# Designing a nanobody for a greasy, acid-lined site on an SDR oxidoreductase

The site asks a binder to solve two problems at once: cover exposed hydrophobic side chains, and satisfy the acidic groups that sit among them. A purely oily surface leaves the acids without partners, while a purely polar one wastes the greasy patch. The target is an SDR family NAD(P)-dependent oxidoreductase, possibly a single domain of it. Every structure and every binding effect described here is computed; nothing has been measured.

Target sequence: MTFPVLEGKVAIVTGAPMGMGESTAKLFAEAKAKVVIADFNEEKGCQVAEEIKAAGGEATFVKVDISNSEQVQEMVTFTVETYGKRVATQNMSTVT

Starting nanobody sequence: EVQLVESGGGLVQAGGSLRLSCVASGIIIGHYIMAWYRQPPGNERDWVATIIADFVRYADSVKGRFTVSRDNAKNTLYLQMNSLEPEDTATYYCWDRFNKIWGQGTLVTVSS

The predicted pose of the binder on its target:
């Protein structure tokens, strides 16, 4: 059994404090990506990041207004321009 | 309630170095998108660098000379400025993207 190898990649996950976003963040971390949890919910988002780190993964939390498409796009553009092809994004809405 | 306080500015000769500090209160600085900006005398505020998590991007004019770092235990953001030039003369501000809060700034003057 083999998971995809994402070592050297950065994954940006929105909506991680809830549902599929949390599962997606943990899956990316199991695949060895560095996970950036971008969300409005600081307490829950930080908790998910800490759970990933406790499991041996790499994660960090960044406070972002995910309902503000300009702020989300700025963060994604920043990361893509910094890391190029090493960036994966997961755009999740807590409303859906 | 959210406050950013810059310090470390001063007069320095060209070629010299300074380290600026931005101490935050009301936020956990490592959770926020933070930036350094500068305003040269008589000019508009220019972007210098942005830090998101552990990732930093720099303006072309400062790449290789300026380094951003953070000390989470002190809730402080730093700007290490090396190989300073007269055109680096400006008031330097830290910026909290989410809350849209500026500090009051710290003046850096680089003499030739």
């Amino acid at each position: 059994m083999t998971f995809p190898v994402l070592e050297g990649k950065v994954a940006i996950v929105t909506g991680a404090p809830m549902g599929m976003g949390e599962s997606t963040a943990k899956l990316f971390a199991e695949a060895k990506a560095k996970v950036v949890i971008a969300d409005f919910n600081e307490e829950k988002g930080c908790q998910v990041a800490e759970e990933i780190k406790a499991a041996g993964g790499e994660a960090t939390f960044v406070k972002v207004d995910i309902s503000n498409s300009e702020q989300v796009q700025e963060m994604v553009t920043f990361t893509v321009e910094t890391y190029g092809k090493r960036v994966a994004t997961q755009n999740m809405s807590t409303v859906t | 309630e959210v406050q950013l306080v810059e310090s470390g500015g001063g007069l320095v000769q060209a070629g010299g170095s300074l380290r600026l500090s931005c101490v935050a209160s009301g936020i956990i600085i490592g959770h926020y998108i933070m930036a350094w900006y500068r305003q040269p005398p008589g000019n508009e505020r220019d972007w210098v660098a942005t830090i998101i998590a552990d990732f930093v991007r720099y303006a072309d004019s400062v790449k290789g000379r300026f380094t951003v770092s953070r000390d989470n235990a002190k809730n402080t953001l730093y700007l290490q400025m090396n190989s300073l030039e007269p055109e680096d003369t400006a008031t330097y501000y830290c910026w909290d993207r989410f809350n849209k809060i500026w500090g009051q700034g710290t003046l850096v003057t680089v003499s030739s």

Numbering runs sequentially along each chain, not by an antibody scheme.

In the starting model, the target offers Val62, Met75 and Phe78 as its greasy centre, with Glu42, Glu74 and Glu81 around it. The nanobody's CDR1 reaches Glu42 through His31 and Tyr32, and Val62 through Ile33. CDR2 covers Phe78 with Thr50, Ile52, Phe55 and Arg57, and Arg57 also pairs with Glu81. In CDR3, Arg97 forms a salt bridge with Glu74, while Phe98 lies against Phe40, Lys63, Val64 and Asp65. This design is the first template; each variant below is compared with the template current at that point.

## 1. I28V

Ile28 sits in CDR1 at the rim of the interface, where it only grazes the target's Glu42. The substitution I28V trims this side chain slightly and keeps it hydrophobic.

Predicted affinity is essentially unchanged, and the template stays as it is. Val28 has the same marginal contact with Glu42, and the binder's Phe55 additionally meets the target's Thr79. The likely reason for the flat result is that two similar aliphatic side chains are being exchanged where little contact exists.

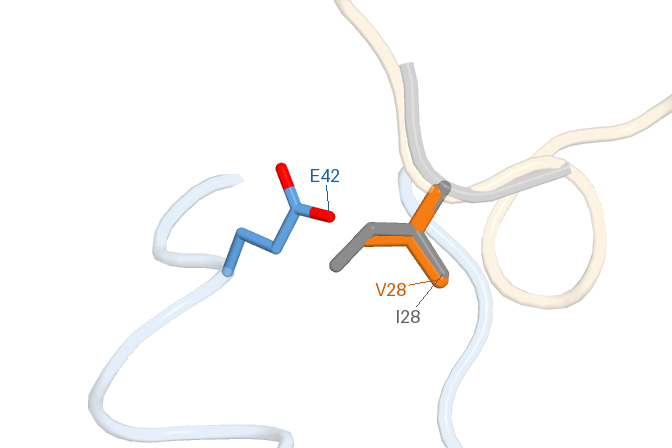
I28V beside the target's Glu42, with the old side chain in gray, the new one in orange and the target residue in blue. The close-ups each come from a single predicted structure, whose polar contacts are dashed; the text goes by what most predictions agree on, which may be fewer bonds.

## 2. H31L + A53T + R57S + F98Y

This variant changes all three CDRs. His31 hydrogen-bonds to the target's Glu42, touches Cys46 and Phe61, and shares a backbone-to-backbone hydrogen bond with Lys63. Ala53 rests on Thr60. Arg57 contacts Phe78 and Thr82 and forms a salt bridge with Glu81. Phe98 covers Phe40, Lys63, Val64 and Asp65.

The modelled interaction gets much weaker, so the template is kept. The new side chains are not placed reliably enough to read their contacts. H31L and R57S together remove polar and charged groups that face target acids, which may contribute, but the four substitutions cannot be separated.

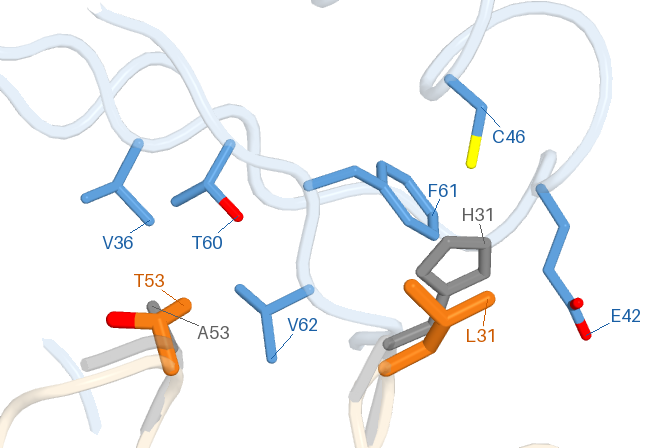
H31L and A53T from the four-substitution variant, near the target's Glu42, Cys46, Thr60 and Phe61.

## 3. I52A

Ile52, in CDR2, lies over the target's greasy centre and touches Val62, Met75 and Phe78. The substitution I52A cuts it back to a single methyl group.

The variant is predicted to bind about as well as the template, which is not replaced. Ala52 keeps only Phe78. Elsewhere, the binder's Tyr32 now also lies against Glu42, and Phe55 reaches Thr82. These additions may offset the lost hydrophobic contact.

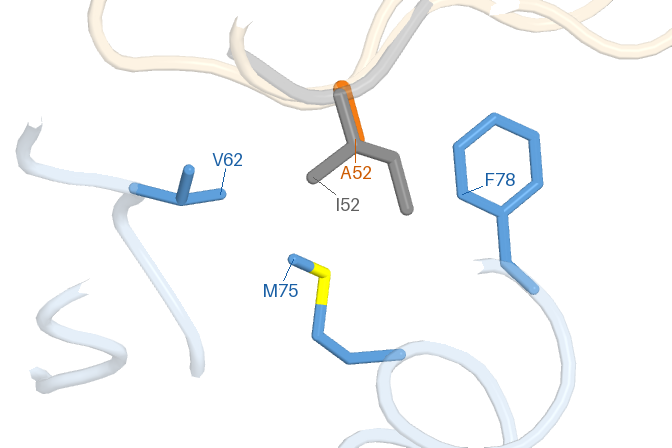
I52A over the target's Val62, Met75 and Phe78.

## 4. I33L

Ile33, in CDR1, makes a hydrophobic contact with the target's Val62. The substitution I33L keeps the size and greasy character but moves the branch point of the side chain.

The substitution is predicted to weaken binding, and the template carries on unchanged. Leu33 makes no steady contact with the target. Since hydrophobicity is nearly the same, the shape of the side chain is the probable cause.

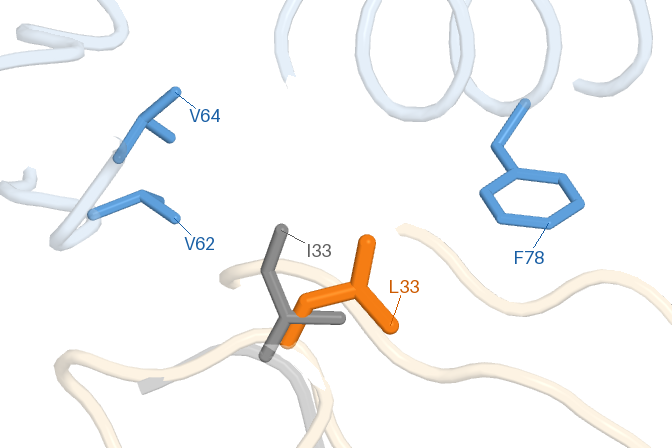
I33L near the target's Val62, Val64 and Phe78.

## 5. R97L

Arg97, in CDR3, forms a salt bridge with the target's Glu74. The substitution R97L replaces its positive charge with a neutral, greasy side chain.

Predicted affinity falls, and Arg97 remains in the template. Leu97 lies against Gln71 and Glu74 but cannot pair with the acid. The binder's Arg57 picks up a salt bridge with Glu74, while Tyr32 loses its hydrogen bond to Glu42. The likeliest reason is that leucine offers an acidic neighbour no charge or polarity in return.

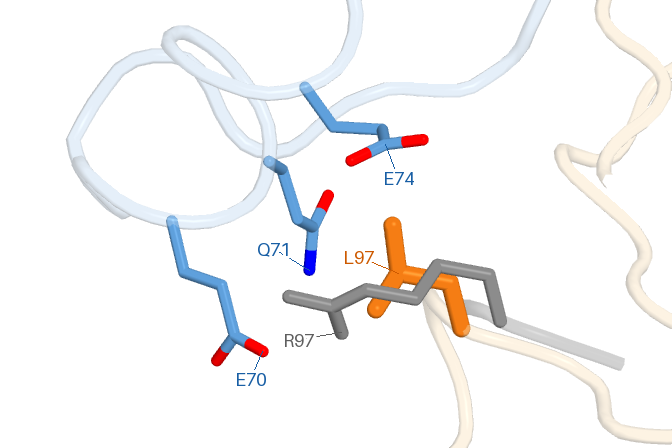
R97L facing the target's Glu70, Gln71 and Glu74.

## 6. Y32L

Tyr32, in CDR1, hydrogen-bonds to the target's Glu42 and rests against Lys63. The substitution Y32L removes both the hydroxyl and the aromatic ring.

The modelled interaction gets weaker; the template keeps its tyrosine. Leu32 still touches Lys63, but the hydrogen bond to Glu42 is gone. Losing a polar partner for that acid is a plausible explanation.

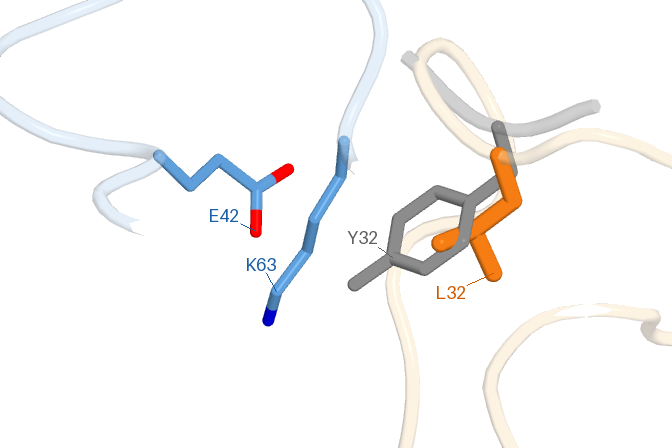
Y32L between the target's Glu42 and Lys63.

## 7. F55A

Phe55, in CDR2, spreads over the target's Val10, Lys34, Val36, Phe78 and Tyr83. The substitution F55A removes the whole ring.

Predicted affinity rises, and this variant becomes the new template. Ala55 touches only Phe78. In exchange, the binder's Arg57 gains a hydrogen bond to the backbone of Glu81, and Arg97 now also meets Gln71. The contacts do not fully explain a gain after so much hydrophobic surface is given up; one inference is that a smaller residue here leaves its neighbours freer to settle.

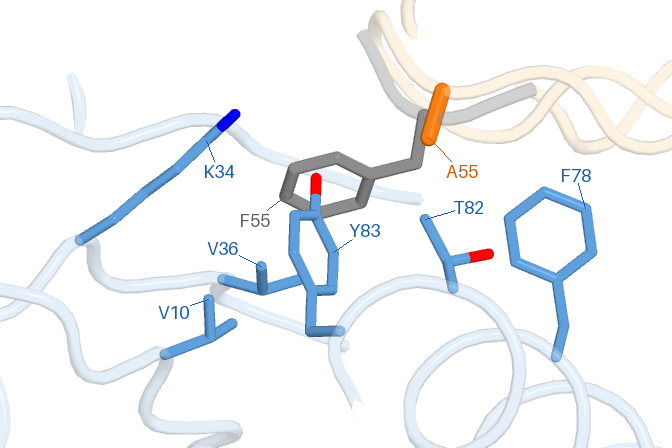
F55A near the target's Val10, Lys34, Val36, Phe78 and Tyr83.

## 8. R97Y

In the current template, Arg97 forms its salt bridge with the target's Glu74 and also touches Gln71. The substitution R97Y trades the charge for a neutral aromatic side chain with a hydroxyl.

Predicted affinity is far lower, so the arginine stays. Tyr97 hydrogen-bonds to Glu74 and lies against it, and the backbones of Tyr97 and Phe98 both hydrogen-bond to Gln71. Against that, Tyr32 loses its bond to Glu42, Ile52 its contact with Met75, and Arg57 its bond to the Glu81 backbone. In this setting, the new polar contacts probably do not repay the lost salt bridge and those other losses.

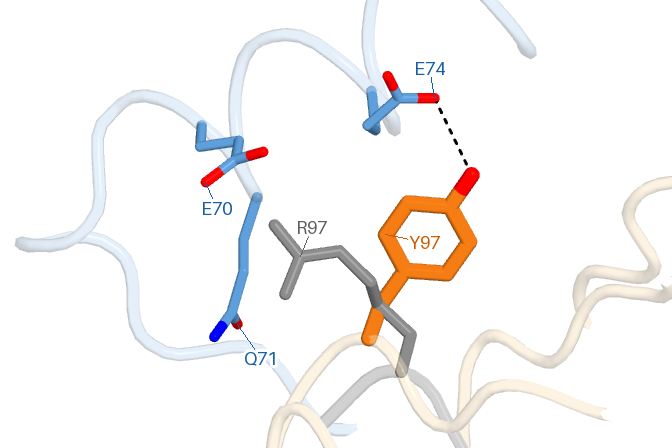
R97Y facing the target's Glu70, Gln71 and Glu74.

## 9. I33M

Ile33 again starts from its contact with the target's Val62. The substitution I33M brings in a longer, unbranched and more flexible hydrophobic side chain.

There is no meaningful change in predicted affinity, and the template is retained. Met33 keeps Val62 and adds Met75, while the binder's Arg97 also lies against Glu74. Methionine's flexibility probably lets it fit this greasy patch about as well as isoleucine does.

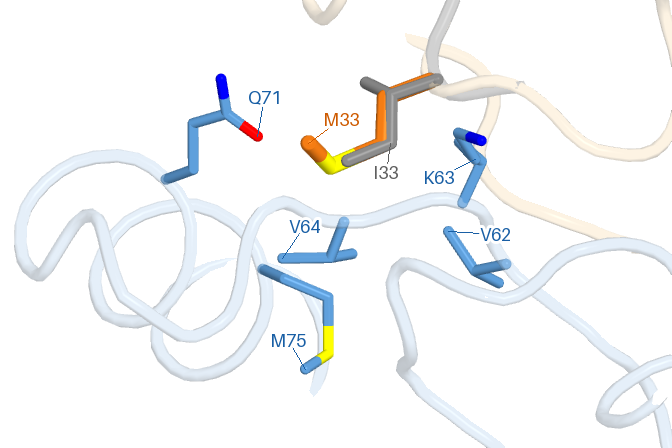
I33M near the target's Val62 and Met75, with Lys63, Val64 and Gln71 nearby.

## 10. I28E + G30L + T50Y + R97D

Ile28 and Gly30 make only marginal contact with the target's Glu42 and Phe61, respectively. Thr50 rests on Phe78. Arg97 touches Gln71 and pairs with Glu74. This variant places acids at positions 28 and 97 and larger side chains at 30 and 50.

The combination is predicted to weaken binding severely, and none of it is carried forward. The new side chains have no dependable placement. Negative charges near Glu42 and Glu74 would be expected to repel them, a reasonable suspicion, though the result belongs to all four substitutions together.

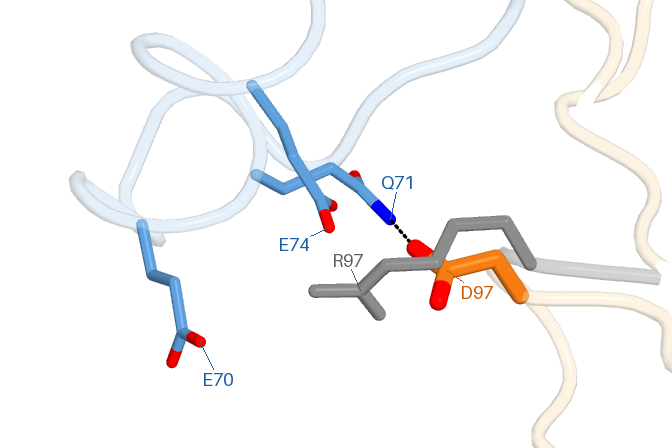
R97D, one of four substitutions in this variant, facing the target's Glu70, Gln71 and Glu74.

## 11. G30Q + Y32L + A53G + R97Y

Gly30 lies at the margin near the target's Phe61. Tyr32 hydrogen-bonds to Glu42 and touches both it and Lys63. Ala53 rests on Thr60, and Arg97 holds Glu74 and Gln71. All four are replaced at once.

The modelled interaction is much weaker, and the template stands. Gln30 and Gly53 find no steady contact, and Leu32 keeps only Lys63. Tyr97 lies against Glu74 and makes a backbone hydrogen bond to Gln71, without the salt bridge. His31 also loses its bond to Glu42, and Arg57 its bond to the Glu81 backbone. The fall is consistent with Y32L and R97Y, each unfavourable when modelled alone, but the shares of G30Q and A53G are unknown.

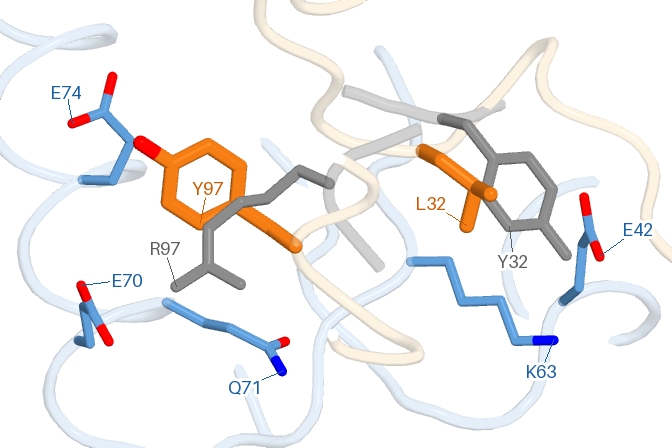
R97Y and Y32L from the four-substitution variant, near the target's Glu42, Lys63, Gln71 and Glu74.

## 12. D54N

Asp54, in CDR2, forms a salt bridge with the target's Lys34. The substitution D54N keeps the size and polarity but removes the charge.

Predicted affinity holds level, and the aspartate remains in the template. Asn54 makes no steady contact with the target. This suggests that the salt bridge to Lys34 contributes little to the predicted binding.

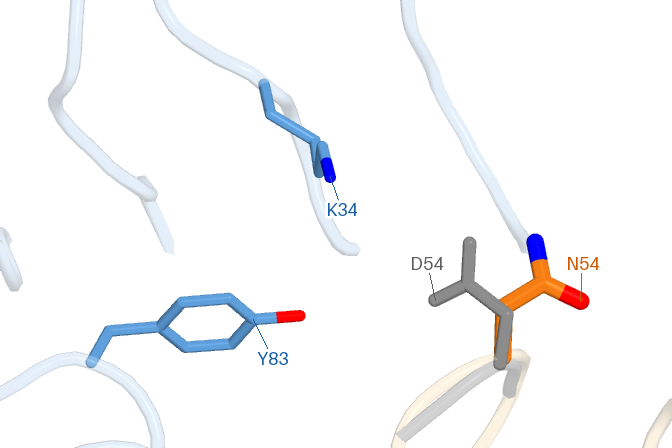
D54N near the target's Lys34 and Tyr83.

## 13. T50D

Thr50, in CDR2, rests on the target's Phe78. The substitution T50D introduces a negative charge against that aromatic ring.

Predicted affinity drops, and Thr50 is kept. Asp50 still touches Phe78, but the binder's Ala55 moves its contact from Phe78 to Thr82, and Arg57 loses its hydrogen bond to the Glu81 backbone. A charged side chain is probably a poor match for a greasy ring.

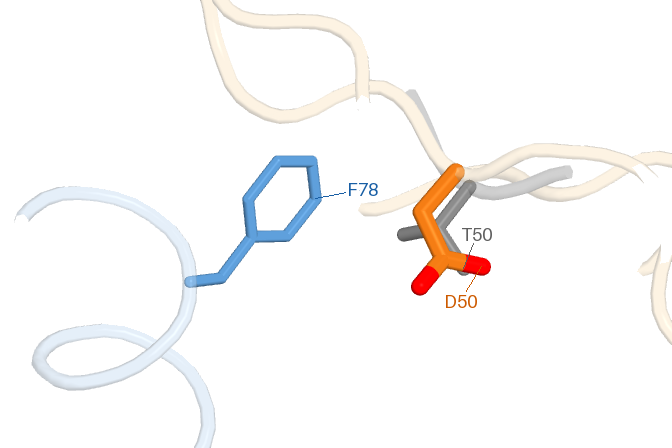
T50D against the target's Phe78.

## 14. I33M + I52R + V56I + R97Y

Ile33 touches the target's Val62, and Ile52 covers Val62, Met75 and Phe78. Val56 sits at the edge of Phe78, and Arg97 holds Glu74 and Gln71. This variant lengthens the side chain at 33, moves a positive charge into position 52 and removes the one at 97.

The combination is predicted to strengthen binding and becomes the template. Met33 now meets Glu74, Met75 and Phe78. Arg52 hydrogen-bonds to Thr79 and to the backbone of Met75 while lying along Val36, Val62 and Phe78. Ile56 stays marginal. Tyr97 contacts Glu74, Phe98 adds side-chain contact and a backbone hydrogen bond to Gln71, and the binder's Lys100 forms a salt bridge with Glu70. Because I33M alone is neutral and R97Y alone is strongly unfavourable on the previous template, the gain likely depends on the combination; Arg52's mix of polar and hydrophobic contacts may help, but neither I52R nor V56I is isolated.

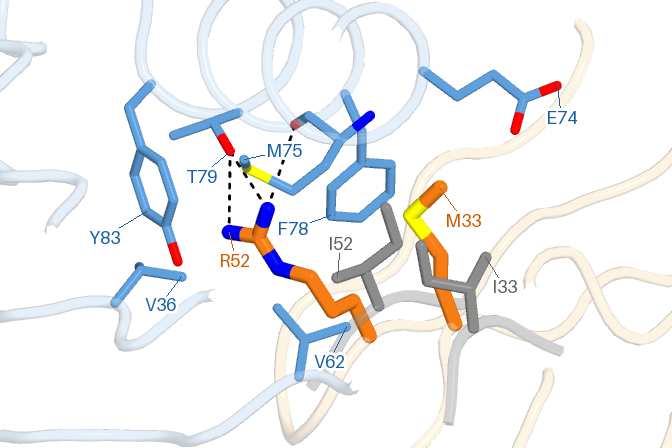
I52R and I33M among the target's Val62, Glu74, Met75, Phe78 and Thr79.

## 15. I28T

Ile28 still only skims the target's Glu42. The substitution I28T gives this rim position a smaller side chain with a hydroxyl.

Predicted affinity is higher, and the variant is adopted as the template. Thr28's own contact remains marginal. Elsewhere, the binder's Asp54 now touches Thr60 and hydrogen-bonds to Tyr83, while Arg52 gives up Val36. The direct contacts at position 28 do not account for the gain; a polar residue may simply suit this edge better than an oily one.

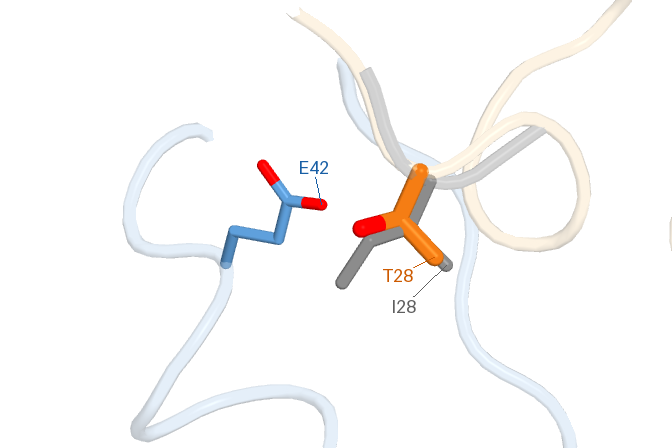
I28T beside the target's Glu42.

## 16. A53L

Ala53, in CDR2, rests on the target's Thr60. The substitution A53L puts a much bulkier greasy side chain in the same place.

The modelled interaction becomes far weaker, and Ala53 is retained. Leu53 still touches Thr60, but the binder's Arg52 loses its hydrogen bond to the Met75 backbone. The extra bulk probably disturbs the fit around it.

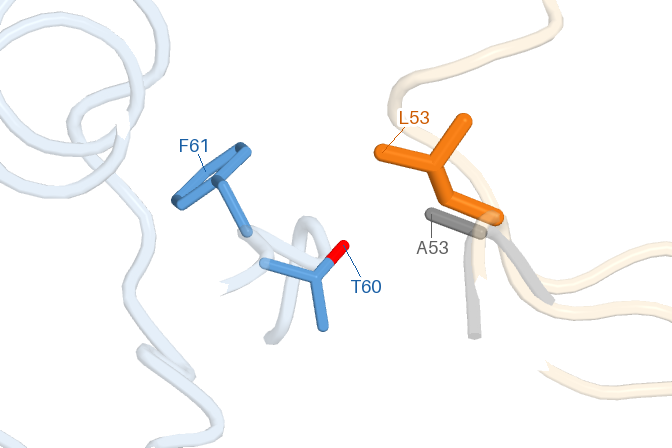
A53L near the target's Thr60 and Phe61.

## 17. R57L

Arg57, in CDR2, touches the target's Phe78, Glu81 and Thr82, forms a salt bridge with Glu81 and hydrogen-bonds to that residue's backbone. The substitution R57L removes the charge and keeps a greasy side chain.

The prediction barely separates the variant from the template, which keeps its arginine. Leu57 stays against Phe78 and Glu81, and the binder's Ala55 picks up Thr82. Leucine's hydrophobic contact may compensate for the lost polar ones.

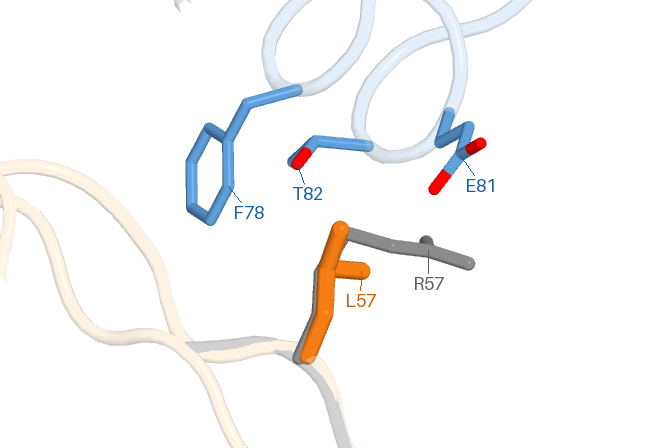
R57L near the target's Phe78, Glu81 and Thr82.

## The resulting design

The best design overall is the I28T variant, which carries I28T + I33M + I52R + F55A + V56I + R97Y relative to the starting nanobody. Its predicted affinity is far higher than the starting design's, and its modelled interface is confident.

Final nanobody sequence: EVQLVESGGGLVQAGGSLRLSCVASGITIGHYMMAWYRQPPGNERDWVATIRADAIRYADSVKGRFTVSRDNAKNTLYLQMNSLEPEDTATYYCWDYFNKIWGQGTLVTVSS

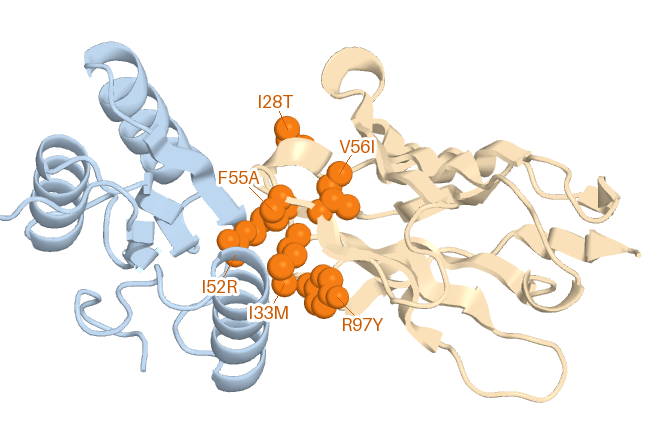
The whole final complex, with the target in pale blue, the binder in pale orange and the side chains that differ from the start as orange spheres.

## What this target wants from a binder

The predictions favor a binder that answers the acids with polar or charged groups while keeping its contact with the greasy centre compact.

In CDR1, Tyr32 is the best-supported anchor: it bonds to the target's Glu42, and leucine there is unfavourable. His31 serves the same acid, although its replacement is modelled only within a group. Position 33 needs a hydrophobic side chain of the right shape; isoleucine and methionine are equivalent when swapped alone, while leucine loses out. At the rim, position 28 favors threonine over isoleucine, and valine brings no benefit over isoleucine.

In CDR2, small residues do well at two positions: alanine at 55 in place of phenylalanine, and alanine at 53 in place of leucine. Position 50 favors a small, uncharged threonine against Phe78 over aspartate. Position 52 tolerates alanine in the original setting, and arginine there belongs to a successful combination, bonding to Thr79 and the Met75 backbone while covering hydrophobic surface. The charges at 54 and 57 look less essential than their salt bridges suggest, since asparagine and leucine, respectively, score no clear loss in the settings modelled.

In CDR3, position 97 depends on its surroundings. Arginine outperforms leucine, and also tyrosine when that change is made alone, yet tyrosine is part of the final combination, where Lys100 pairs with Glu70 and Glu74. Phe98 covers Phe40, Lys63, Val64 and Asp65 throughout, but its own importance is not isolated.

The predictions advise against removing Tyr32's polar reach, adding bulk at 53 or placing a negative charge at 50. Acids facing Glu42 or Glu74 also look risky, though that evidence comes from a group of substitutions. Position 97 is best redesigned together with 33 and 52, not on its own.